Biochemist: This site on a DUF2007 domain-containing protein from Christensenella poses a mixed chemical problem: a strand with backbone groups to satisfy, beside a helix where greasy and charged side chains mingle. Our binder is a nanobody, numbered sequentially rather than by an antibody scheme.

The target is MIPCRRQEILKTPSVQKFSEVKNFLASKQILCDYSIDYRCHTGKCGEMRHLYVRDADYTRACEALRVILGAG

The starting binder is QVQLQESGGGLVQAGGSLRLSCAASGSISSIFLMGWYRQAPGKQRELVAHSVTGKPPNYADSVKGRFTISRDNAKNTVYLQMNSLKPEDTAVYYCNAIIRDSRGVLTEYWGQGTQVTVSS

Structure prediction before any mutation:
């Protein structure tokens, strides 16, 4: 078992939203992992992007998410 | 899983009003934001308004003073009151939500869109 735990913090179908959040977290020195699910349903295909951070960074990442997602 | 259902779109004359509604259903622990985007033919999807929990509403400059976003948190529903409509407001309006599930994960959802057509 890998001892480094991670938590999912964001799921989005938007490439733009994903990139903005990922770049913002990187600017705060928060390491991110991600995965991409590709799904087709009834002739429609889409991607869902999942963003993860380490357990130790979870609280900081959640605070950063509030800043970047709430910016208008 | 969460689903967004828009309603309230249609055809209206310039100067008229419409009220859009979007109800979120499913496994919702809390709503981080709900809002509206729109996309006219041949244009990029753009933010119209969003309501971030704990913050004042935010509006695109082109709709300030004419559109009002509001939420009914008991019904997990967001509304967009659109007054003084112009032909330039013609677009498909999409409900957008970022919702926290029971595990604390923020997930962005989109509605299927509702057509708003403003005739001169």
């Amino acid at each position: 078992m890998i001892p480094c735990r991670r938590q999912e913090i964001l799921k989005t179908p938007s490439v733009q939203k994903f990139s903005e959040v990922k770049n913002f977290l990187a600017s705060k020195q928060i390491l991110c992992d991600y995965s991409i699910d590709y799904r087709c349903h009834t002739g429609k295909c889409g991607e869902m992007r999942h963003l993860y951070v380490r357990d130790a960074d979870y609280t900081r990442a959640c605070e950063a998410l509030r800043v970047i997602l709430g910016a208008g | 899983q969460v689903q967004l259902q828009e309603s309230g779109g249609g055809l209206v004359q310039a100067g008229g009003s419409l009220r859009l509604s979007c109800a979120a259903s499913g496994s919702i622990s809390s709503i981080f934001l709900m809002g509206w985007y729109r996309q006219a033919p041949g244009k990029q999807r753009e933010l119209v308004a969003h309501s971030v929990t704990g913050k004042p509403p935010n509006y695109a400059d082109s709709v300030k003073g004419r559109f009002t976003i509001s939420r009914d948190n008991a019904k997990n529903t967001v509304y967009l009151q659109m007054n003084s409509l112009k032909p330039e407001d013609t677009a498909v309006y999409y409900c957008n939500a970022i919702i926290r599930d029971s595990r604390g994960v923020l997930t962005e959802y989109w509605g299927q869109g509702t057509q708003v057509t403003v005739s001169s």

Structural biologist: Every structure and binding outcome here comes from computation, not experiment. The binder's CDR3 loop pairs with the target's strand, while CDR1 and CDR2 meet the helix and tail.

Biochemist: Each candidate is built on and compared with the best design so far. Evaluate binder leucine in place of Phe32 with threonine in place of Arg100: better, worse or equivalent?

Structural biologist: A far worse binder, by prediction. Phe32 in CDR1 rests on target Arg66, Leu69 and Gly70, and Arg100 in CDR3 sits near that same positive Arg66. The candidate has no dependable pose, and either swap could be responsible.

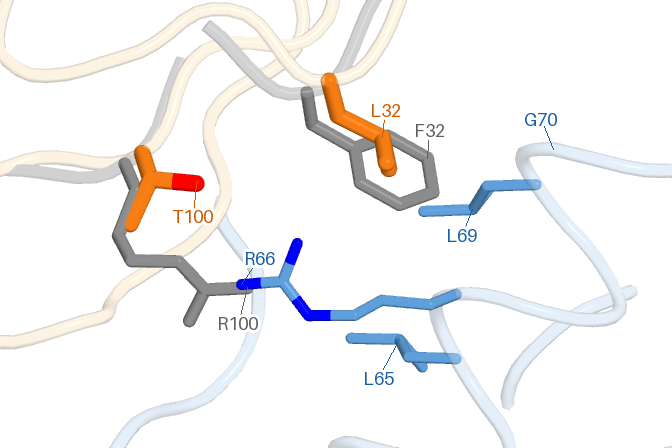
Leucine and threonine in place of Phe32 and Arg100 near target Arg66 and Leu69, with old side chains gray, new ones orange and target residues blue. These views use one predicted model apiece and draw its polar contacts as dashes; the text follows the consensus of the predictions, so the two can differ.

Biochemist: Characterise aspartate in place of Asn58 with threonine in place of Val105.

Structural biologist: Predicted binding is about unchanged, so neither stays. CDR2 position 58 loses its hydrogen bond to target Gly72. In CDR3, Thr105 keeps valine's packing and adds hydrogen bonds to target Glu8, but binder Arg103 loses its salt bridge there. Gains and losses may cancel.

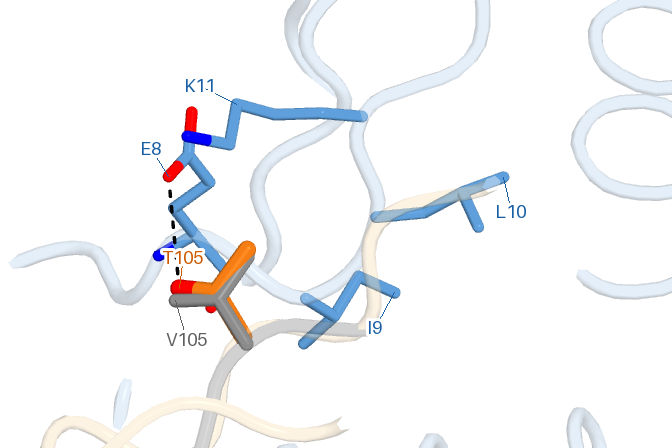
Threonine in place of Val105, beside target Glu8, Leu10 and Lys11.

Biochemist: Does binding get better or worse with aspartate in place of Arg100?

Structural biologist: Much worse, most likely. An acid might seem a better neighbour for target Arg66, yet no reliable pose emerges. The original contacts don't explain this.

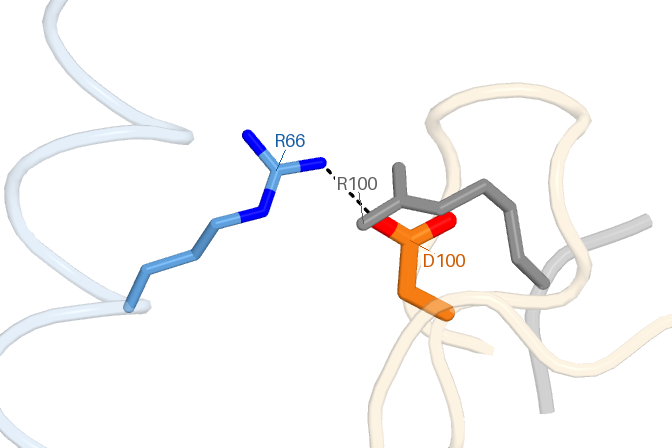
Aspartate in place of Arg100, near target Arg66.

Biochemist: Is glutamine in place of Val105 with serine in place of Leu106 an upgrade?

Structural biologist: No, a large predicted downgrade, with an uncertain pose. Val105 lies against target Glu8, Leu10 and Lys11. Leu106 pairs its backbone with target Ile9 and Lys11 while touching Leu65. Two polar replacements probably strip away useful hydrophobic contact.

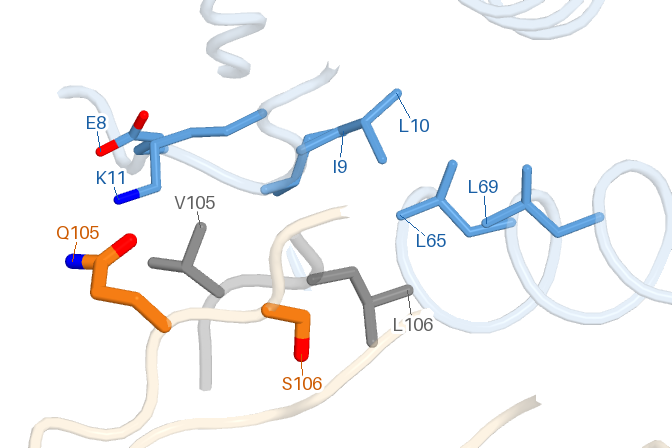
Glutamine and serine in place of Val105 and Leu106, overlaid on the earlier pose near target Leu10 and Leu65.

Biochemist: Does glycine in place of Leu106 damage the interface?

Structural biologist: Yes, binding likely suffers badly, and the pose becomes doubtful. Glycine can still make backbone hydrogen bonds, but it offers target Leu65 no side chain and may loosen the loop.

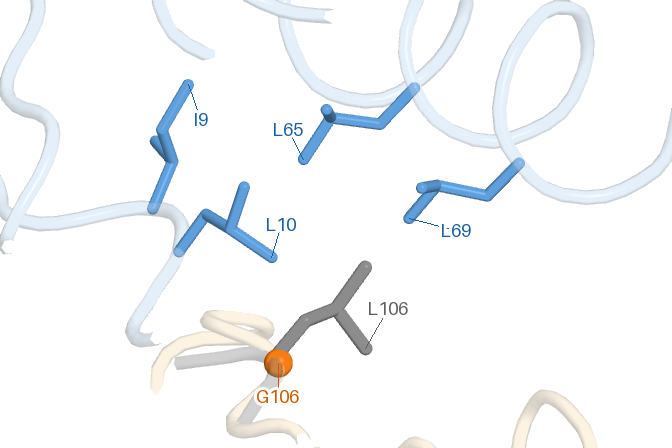
Glycine in place of Leu106, overlaid on the earlier pose near target Ile9 and Leu65.

Biochemist: Evaluate phenylalanine in place of Leu33 with methionine in place of Thr107.

Structural biologist: A much worse binder is predicted, with no settled pose. Leu33 in CDR1 only grazes target Leu69, and Thr107 in CDR3 leans on target Lys11. Both replacements are larger, so crowding is possible at either position.

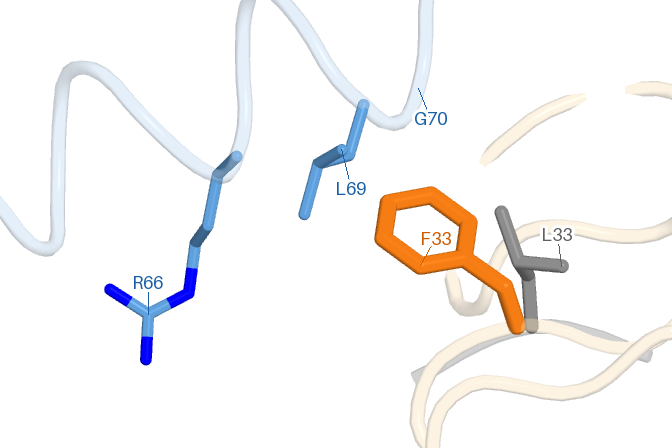
Phenylalanine in place of Leu33, overlaid on the earlier pose near target Leu69.

Biochemist: Characterise arginine in place of Leu106.

Structural biologist: Severely impaired binding is predicted, without a trustworthy pose. Leucine's hydrophobic contact with target Leu65 would give way to a positive charge near Arg66, which suggests that size alone is not enough here.

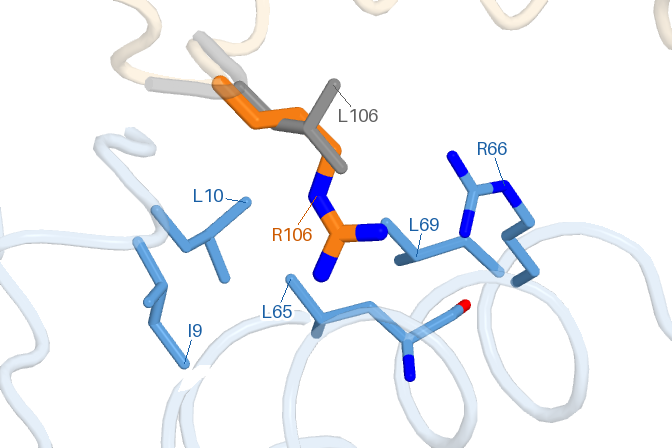
Arginine in place of Leu106, overlaid on the earlier pose near target Leu65 and Arg66.

Biochemist: Better or worse with valine in place of Phe32?

Structural biologist: Far worse, most likely, and the binder's placement is uncertain. Valine is hydrophobic too, but probably too short to cover target Arg66, Leu69 and Gly70 as the ring does.

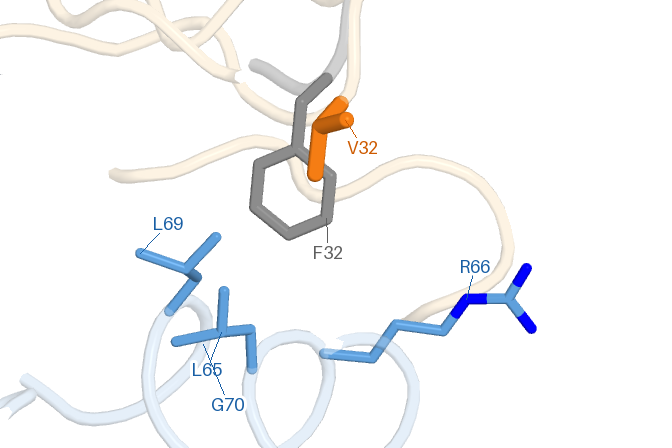
Valine in place of Phe32, facing target Arg66, Leu69 and Gly70.

Biochemist: Is arginine in place of Asn58 with glutamate in place of Leu106 an upgrade?

Structural biologist: No, a steep predicted downgrade, lacking a credible pose. Asn58's bond to target Gly72 is at stake, and burying an acid against target Leu65 should be costly. Earlier results make position 106 the likelier cause, though this pair cannot prove it.

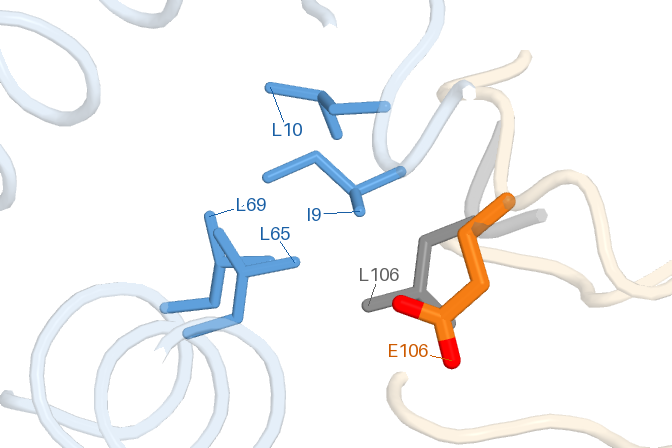
Glutamate in place of Leu106, overlaid on the earlier pose near target Leu10 and Leu65.

Biochemist: Does aspartate in place of Glu108 damage the interface?

Structural biologist: No, it likely benefits binding, and this becomes the best design so far. The shorter CDR3 acid keeps the backbone pairing with target Lys11, the hydrogen bond to Thr12 and the salt bridge to Lys17, and adds contact with Pro13. Binder Asn96 also gains a hydrogen bond to Lys17. This snugger fit apparently outweighs losing binder Arg103's bridge to Glu8 and Phe32's contact with Gly70.

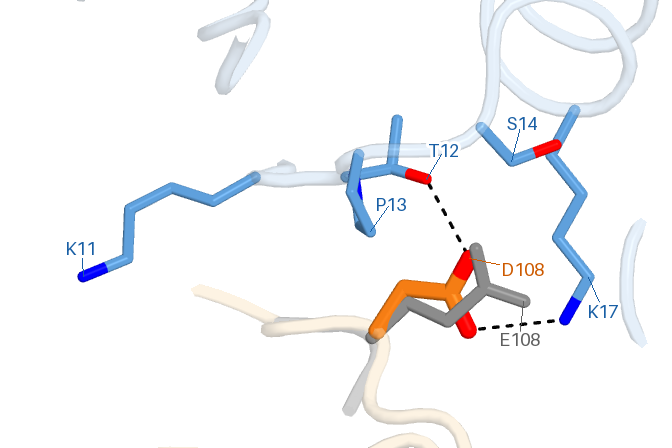
Aspartate in place of Glu108, beside target Thr12, Pro13 and Lys17.

Biochemist: Evaluate glutamate in place of Phe32.

Structural biologist: A far worse binder, computationally, with no convincing pose. An acid could in principle pair with target Arg66, but it presumably cannot replace the ring's broad contact with that residue and Leu69.

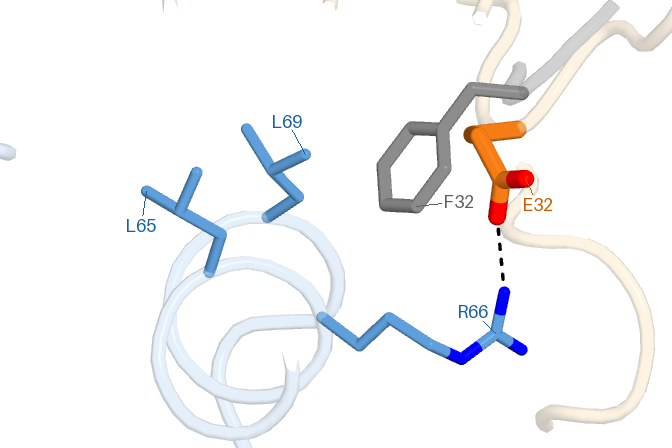
Glutamate in place of Phe32, facing target Arg66 and Leu69.

Biochemist: Characterise phenylalanine in place of Lys55 with threonine in place of Asn58.

Structural biologist: Predicted binding is greatly impaired. In CDR2, Lys55 just brushes target Arg66, and Phe55 finds no steady partner. Thr58 loses the hydrogen bond that asparagine now makes to target Ala71's backbone. These small changes don't fully explain so large a drop.

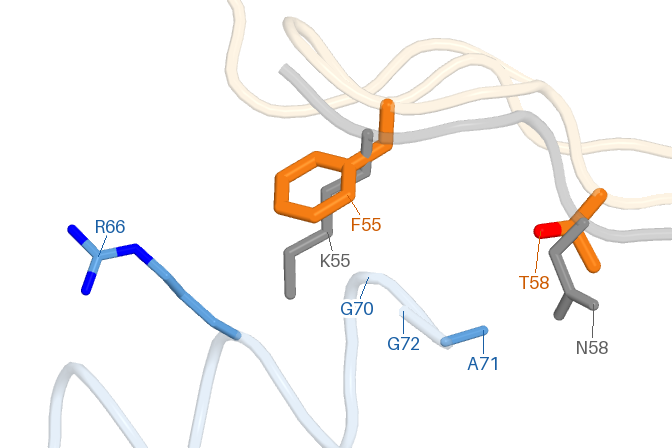
Phenylalanine and threonine in place of Lys55 and Asn58, near target Arg66 and Ala71.

Biochemist: Better or worse with tyrosine in place of both Val105 and Asp108?

Structural biologist: Much worse, most likely, with an unreliable pose. Two bulky rings may crowd the target's strand, and Tyr108 cannot reproduce the salt bridge to target Lys17. Their effects can't be separated.

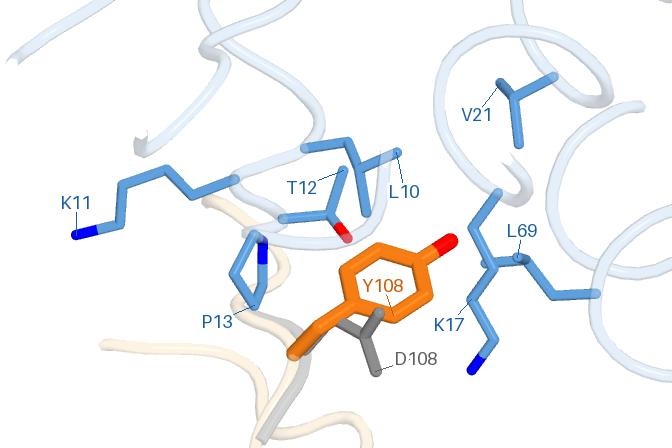
Tyrosine in place of Asp108, overlaid on the earlier pose near target Thr12 and Lys17.

Biochemist: Is phenylalanine in place of both Lys55 and Leu106 an upgrade?

Structural biologist: Yes, a predicted upgrade, and both carry forward. Phe106 keeps the backbone pairing and trades leucine's contacts with target Leu10 and Leu65 for a wider set on the helix: Cys62, Leu65, Arg66 and Leu69. Binder Phe32 regains Gly70, and Arg100 hydrogen-bonds to target Tyr58. Phe55 still has no steady contact, so I suspect the ring at 106 helps most, though no candidate isolates it.

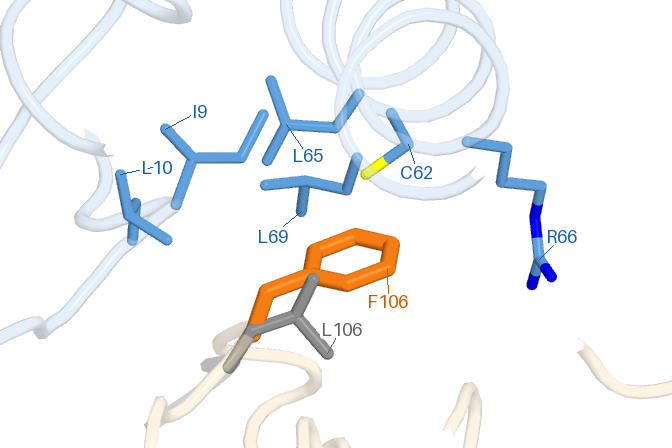
Phenylalanine in place of Leu106, against target Cys62, Leu65, Arg66 and Leu69.

Biochemist: Does alanine in place of Val52 with valine in place of Thr107 damage the interface?

Structural biologist: No, binding likely benefits, and both stay. Ala52 still touches target Gly70, and Val107 still lies along target Lys11, whose hydrocarbon stem should suit it. Binder Phe106 loses Leu69, but CDR2 gains: His50 hydrogen-bonds to Gly70, Thr53's backbone to Arg66, and Phe55 settles against Arg66. The smaller alanine may let that loop approach, though credit belongs to the pair.

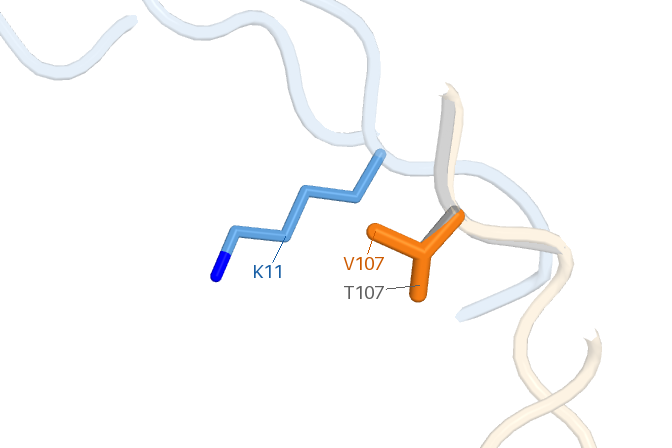
Valine in place of Thr107, beside target Lys11.

Biochemist: Evaluate asparagine in place of Asp108.

Structural biologist: A far worse binder is predicted, so aspartate stays. The neutral amide keeps the bonds to target Lys11 and Thr12 but loses the Lys17 salt bridge and Pro13 contact. Binder Tyr37 and Asn96 also leave Lys17, and Trp110 leaves Pro13. With the shape nearly unchanged, charge seems to hold this cluster together.

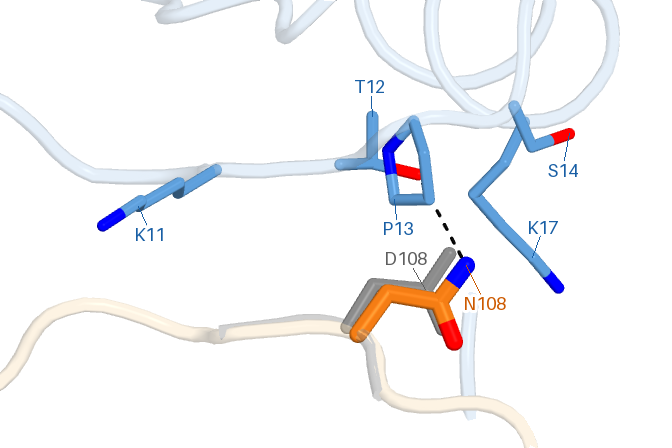
Asparagine in place of Asp108, beside target Thr12, Pro13 and Lys17.

Biochemist: Which design is best overall?

Structural biologist: The one carrying Ala52, Phe55, Phe106, Val107 and Asp108. It is predicted to bind far better than the start, through a confidently modelled interface.

Its sequence is QVQLQESGGGLVQAGGSLRLSCAASGSISSIFLMGWYRQAPGKQRELVAHSATGFPPNYADSVKGRFTISRDNAKNTVYLQMNSLKPEDTAVYYCNAIIRDSRGVFVDYWGQGTQVTVSS

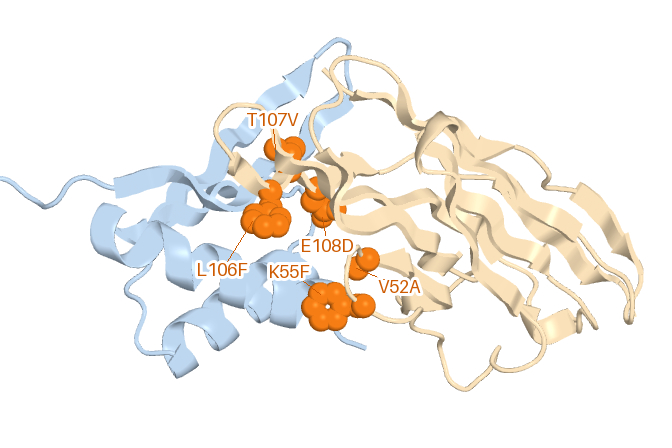
The final complex, with the target pale blue, the binder pale orange and side chains that differ from the start as orange spheres.

Biochemist: What does this target want from a binder?

Structural biologist: The predictions favor a CDR3 backbone paired with target Ile9 and Lys11, a large hydrophobic side chain at binder position 106 against Leu65, and a short acid at 108 for Lys17. They favor phenylalanine at 32 over the target's helix, arginine at 100, and compact residues at 105 and 107. Small Ala52 and aromatic Phe55 fit near target Gly70 and Arg66, although each arrives with another swap.

They argue against shrinking or charging 32 or 106, neutralising 108, or putting an acid at 100 merely because target Arg66 is nearby.